Mutating a minibinder against a Sporocytophaga FabA/FabZ dehydratase

The target is beta-hydroxyacyl-(acyl-carrier-protein) dehydratase, FabA/FabZ, from Sporocytophaga.

Target sequence: MLQEKNFYKVQAVEPVTEGSLKVRVELNEKHKIFEGHFPGNPVVPGVCMVQMIKEMLSSVLEKELTLVTGDNLKFMNIVNPEVNKFLDFDINYKQLEDSVIKVNNTIFFEDKVFFKFSGTFK

Starting binder: SPYIAAFFSNKGIEAAKDPKKKEKYAKYFKDQYGVDISDPKFIKEAKKYLKEYGLDVNLLKLFINQ

Structure prediction before any mutation:
Amino acid sequence: MLQEKNFYKVQAVEPVTEGSLKVRVELNEKHKIFEGHFPGNPVVPGVCMVQMIKEMLSSVLEKELTLVTGDNLKFMNIVNPEVNKFLDFDINYKQLEDSVIKVNNTIFFEDKVFFKFSGTFK
Amino acid sequence: SPYIAAFFSNKGIEAAKDPKKKEKYAKYFKDQYGVDISDPKFIKEAKKYLKEYGLDVNLLKLFINQ
Repeated sequence: MLQEKNFYKVQAVEPVTEGSLKVRVELNEKHKIFEGHFPGNPVVPGVCMVQMIKEMLSSVLEKELTLVTGDNLKFMNIVNPEVNKFLDFDINYKQLEDSVIKVNNTIFFEDKVFFKFSGTFK
Repeated sequence: SPYIAAFFSNKGIEAAKDPKKKEKYAKYFKDQYGVDISDPKFIKEAKKYLKEYGLDVNLLKLFINQ
């Protein structure tokens, strides 16, 4: 898990309503992944953003999840962890048949949107 | 390895959504690094990279699924 690797830490979780989860995280700009992605210009990989969504859902649902589909991924603005230290996750999810979970997510901070994701986990 | 990190860039995810972009992305890696991103050896290294950083290896689907 990225959380266990000190990639980020959860700072706040707003009260969870059915099908809605809001989380604020603090990124660790000194994480080893940024040495290679990219030297002198750290950028949060989209794969890490999807992984964080998975970890947040796994925690709320108390279930080990894995990606089934990435249906739509939109990169609105680059996340540089040295400048964009805090991220807000707005996660909407619905449990479907066969333990499949449909997810829509926006990652933002203040008035800036970084990433939009829709996909499925199980 | 610098080409593994570059493979997992956001450009790689965008490329997986479109066959034309996927072809350009594969050519970029072949031209730039001499690497065939369809090679099972490369896929094995990509999975190793995900595991090393605590990522779900099924996230590779974002890069190699159409």

All structures and outcomes here were computed, so "better" and "poorer" describe predicted interfaces that no experiment has checked.

The first variant, N10M/Y53L, was a predicted loss. Binder N10 had hydrogen-bonded to the backbone of target G46 and rested against F75, and methionine did neither. Binder Y53 had covered target H31, K32 and I33, while the smaller leucine reached only I33. Either mutation could have been responsible.

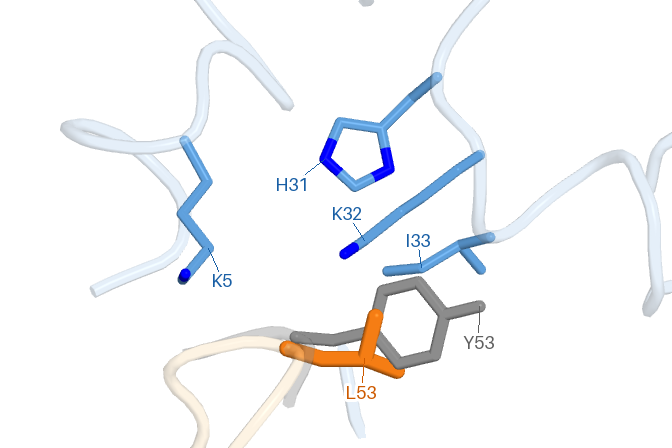
Y53L near target K5, H31, K32 and I33, with the old side chain in gray, the new one in orange and target residues in blue. These views use one predicted model apiece and draw its polar contacts as dashes; only those that persist from model to model count as bonds in the text.

I13L/G54F came out far behind in the prediction. Leucine kept the contacts of I13 with target G46, L73 and F75. Phenylalanine reached target K5, but gave up the backbone hydrogen bond between binder G54 and target M1. Glycine permits backbone angles that other residues resist, so this loop was the likelier culprit.

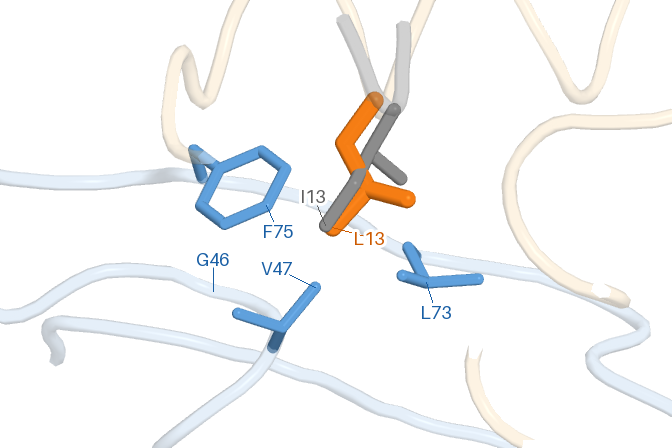
I13L beside target G46, V47, L73 and F75.

S9P/N10E/I13F/E14D gave a poorer predicted binder, which sat differently on the target. Proline picked up target F75, but the new residues at 10, 13 and 14 only grazed the surface, and the hydrogen bond to target G46 disappeared. Phenylalanine may have been too bulky for the spot I13 had filled.

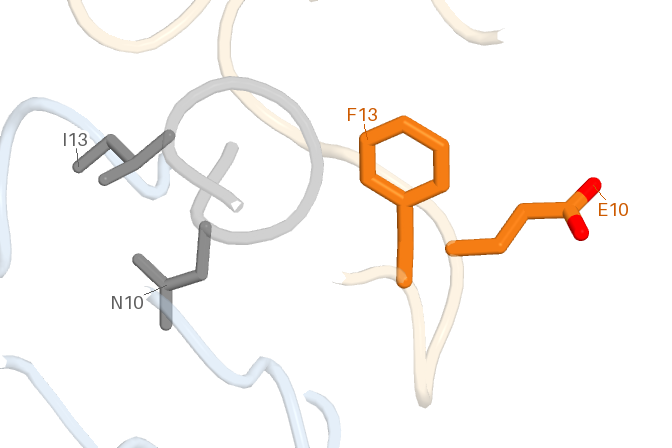
I13F and N10E, with the old binder overlaid on the new pose and no target residue close enough to draw.

K11E produced a predicted gain and became the parent sequence. Neither residue made lasting contact with the target, so contacts did not explain it. A negative charge near the start of a helix is often stabilizing, which may have helped the binder's second helix.

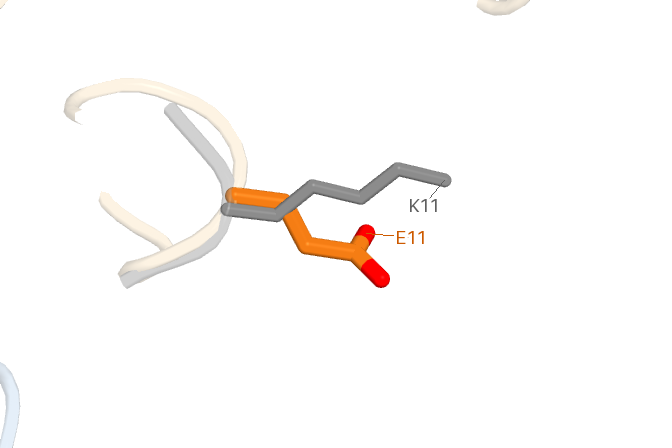
K11E, with no target residue close enough to draw.

For S9A/E14T, the predicted effect was strongly negative. Alanine settled against target F38, while threonine lost the contact that E14 had made with target F75. The binder moved, bringing its F8 onto target I33, H37 and P45, but its N10 and I13 both left target G46. The new contacts apparently did not make up for the old.

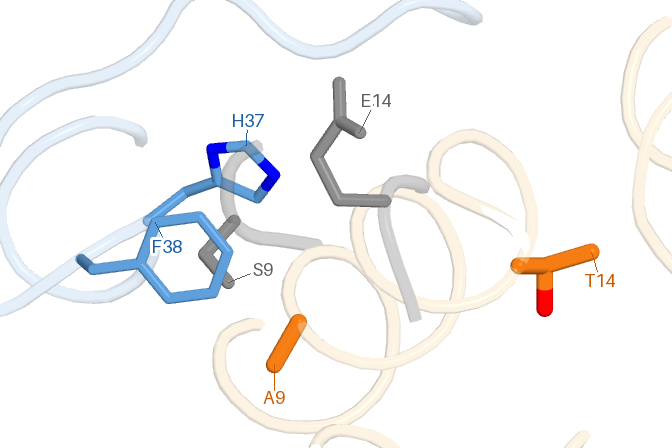
S9A and E14T near target H37 and F38, with the old binder overlaid on the new pose.

L50V/Y53L/D56K/L62D brought a large predicted loss, and the binder could not be placed reliably. In the parent sequence, L62 had lain against target V50, L67 and L73, an unwelcoming hydrophobic patch for aspartate. D56K also put a positive charge where the aspartate had touched target K54. Both were plausible causes, though neither was tested alone.

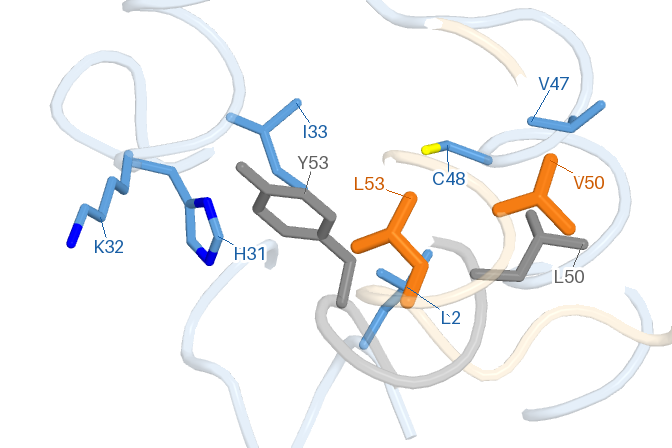
Y53L and L50V with target L2, H31, K32, I33, V47 and C48.

K17Q/Y49L/N58R/L62V was a much poorer predicted binder, again with no trustworthy placement. It altered binder K17 and N58, which had hydrogen-bonded to target L73 and T66 respectively, and shrank both Y49 and L62. The blame could not be divided among them.

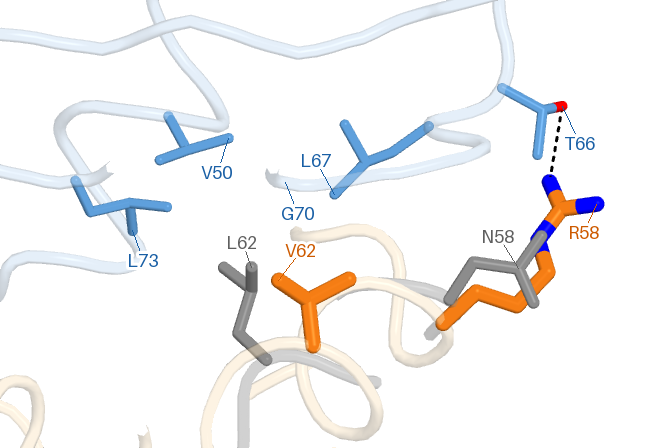
L62V and N58R with target V50, T66, L67, G70 and L73.

I13V/E14M/K17Q/L55M came out behind in the prediction. Valine traded target F75 for F115, M14 lay against target K74 and F75, and glutamine preserved the hydrogen bond to the backbone of target L73. M55 added target V47 to the leucine's contacts with L2, C48 and Q51. Elsewhere, binder L62 lost target L73 and binder Y53 lost target K32.

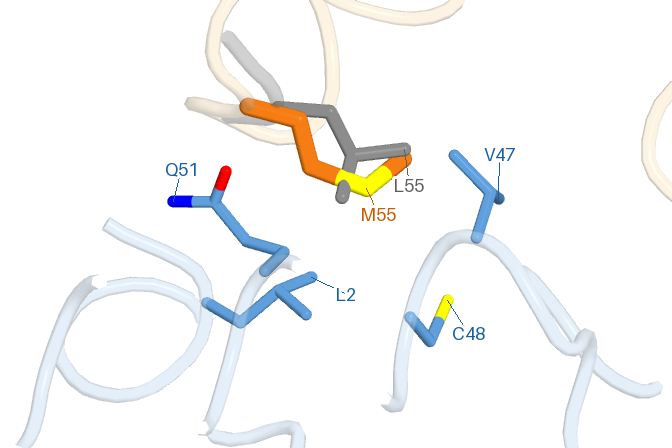
L55M among target L2, V47, C48 and Q51.

N10Q/L55M came out ahead in the prediction, and both mutations entered the parent sequence. Glutamine stayed against target F75 without the hydrogen bond to G46, so that bond was evidently dispensable. Methionine again reached target V47 as well as L2, C48 and Q51. Its long, flexible chain may have suited this mostly nonpolar pocket, though the gain belonged to the pair.

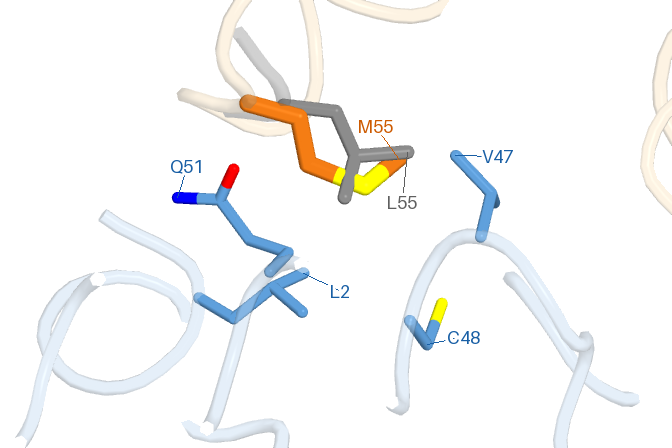
L55M with target L2, V47, C48 and Q51 around it.

Y49I caused a large predicted loss. The tyrosine had only brushed target I33, and isoleucine made no persistent contact. That seemed too small a difference to explain the result, so the ring may have supported the binder's own fold.

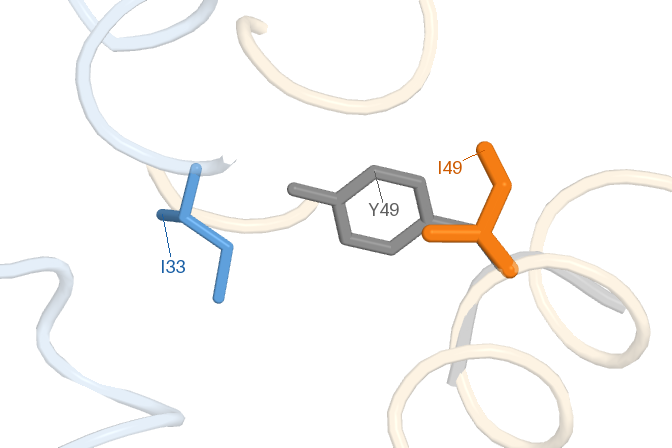
Y49I near target I33.

With F8H/E14K/Y53H/M55I, the predicted effect was heavily negative. H8 exchanged the phenylalanine's contact with target V47 for H37, F38, P45 and G46, while K14 stayed clear of the target. H53 lost target H31, and I55 lost target V47 and C48. Pulling hydrophobic side chains away from V47 may have cost more than the new contacts returned.

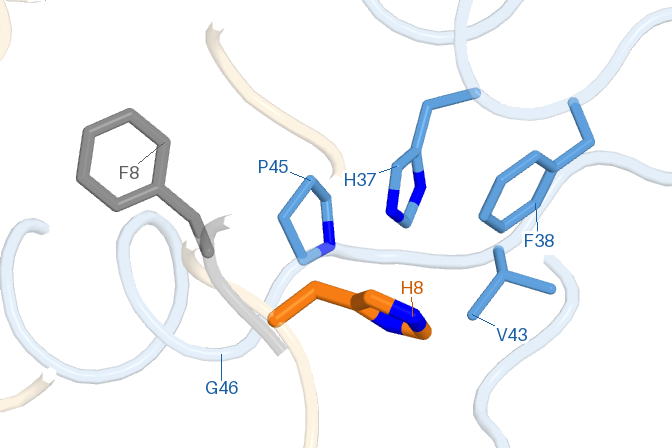
F8H near target H37, F38, V43, P45 and G46, with the old binder overlaid on the new pose.

G12I/E23K/K51E/M55L was a poorer predicted binder. Binder positions 12, 23 and 51 were off the interface before and after. Going back to leucine at 55 gave up target V47 and C48, which fitted a preference for methionine without proving it.

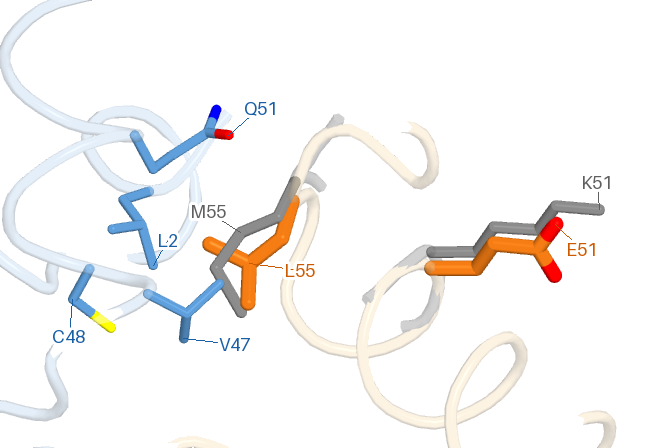
M55L and K51E with target L2, V47, C48 and Q51.

E23K/K30R/D56P/I64Y gave a predicted gain, and all four were carried forward. Only position 56 touched the target. Proline kept the contact with target K54 but dropped the aspartate's hydrogen bonds to Q51, T66 and L67, while binder N58 switched from target T66 to the L67 backbone. Proline may have stiffened the loop before the last helix, although the other mutations could have contributed.

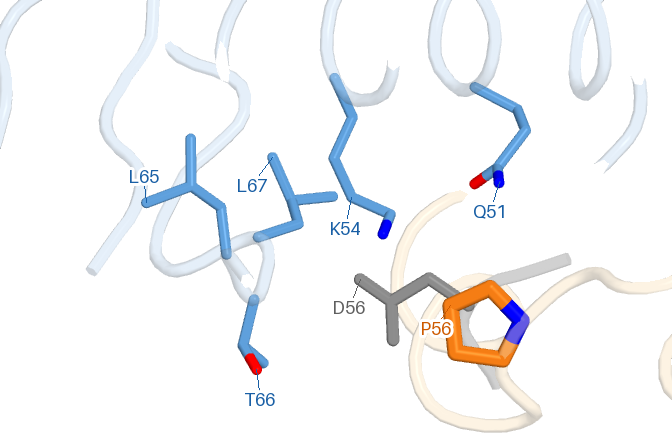
D56P beside target Q51, K54, L65, T66 and L67.

S1P/Y25M fell far behind in the prediction. Neither position held on to the target before or after, though the binder's first helix lost its contacts with target G36 and F38. The contacts offered no direct explanation, and removing Y25 may have disturbed the binder's fold.

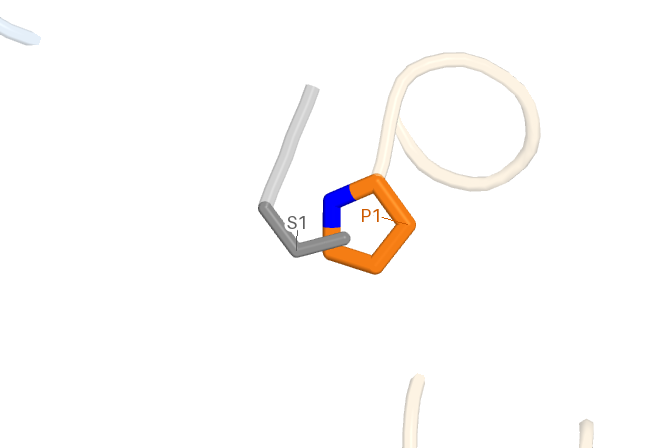
S1P, with no target residue close enough to draw.

I13V alone was a predicted loss. Valine still touched target G46, L73 and F75, but binder A6, S9 and K61 lost contacts elsewhere. With one less carbon, it probably filled the site less snugly, which may also have hurt the earlier variant that carried it.

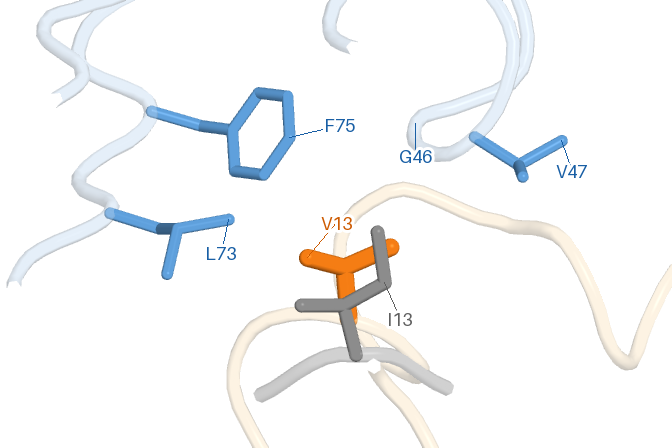
I13V beside target G46, V47, L73 and F75.

The predicted effect of G54K was strongly negative. Lysine kept the backbone hydrogen bond to target M1, touched target K5 and formed a salt bridge with target E4. Since both replacements at 54 added contacts and appeared in large predicted losses, the loop's need for glycine was the simplest inference.

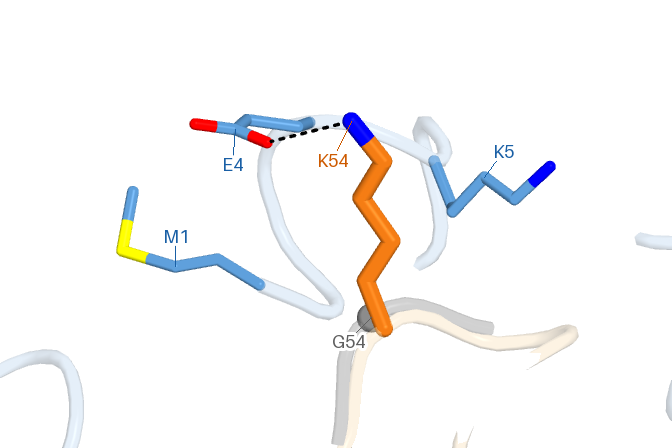
G54K near target M1, E4 and K5.

The best design carried N10Q/K11E/E23K/K30R/L55M/D56P/I64Y. It was a far better predicted binder than the start, with a confidently modelled interface.

Final binder: SPYIAAFFSQEGIEAAKDPKKKKKYAKYFRDQYGVDISDPKFIKEAKKYLKEYGMPVNLLKLFYNQ

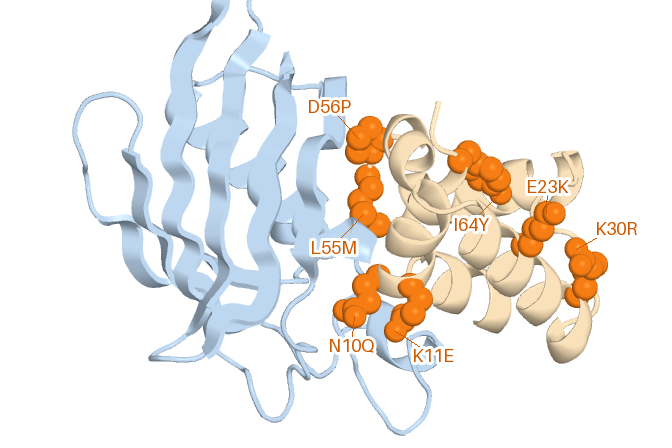
The final complex, with the target in pale blue, the binder in pale orange and side chains that differ from the start as orange spheres.

The predictions favored hydrophobic cover around target V47, from binder F8, M55, L59 and F63, with L62 against target V50 and L67. They preferred isoleucine at binder 13 between target G46, L73 and F75, with Q10 and E14 alongside F75, and the best design kept Y53 across target H31, K32 and I33. Polar side chains at binder 17, 58 and 61 hydrogen-bonded to the target backbone at G70, L67 and V68.

Away from direct side-chain contacts, the predictions favored glycine at binder 54, tyrosine at 49 and glutamate at 11, and accommodated proline at 56. They argued against shrinking I13 or replacing G54, even for a salt bridge. On the weaker evidence of combined mutations, they also discouraged smaller residues at 53 and smaller or charged ones at 62.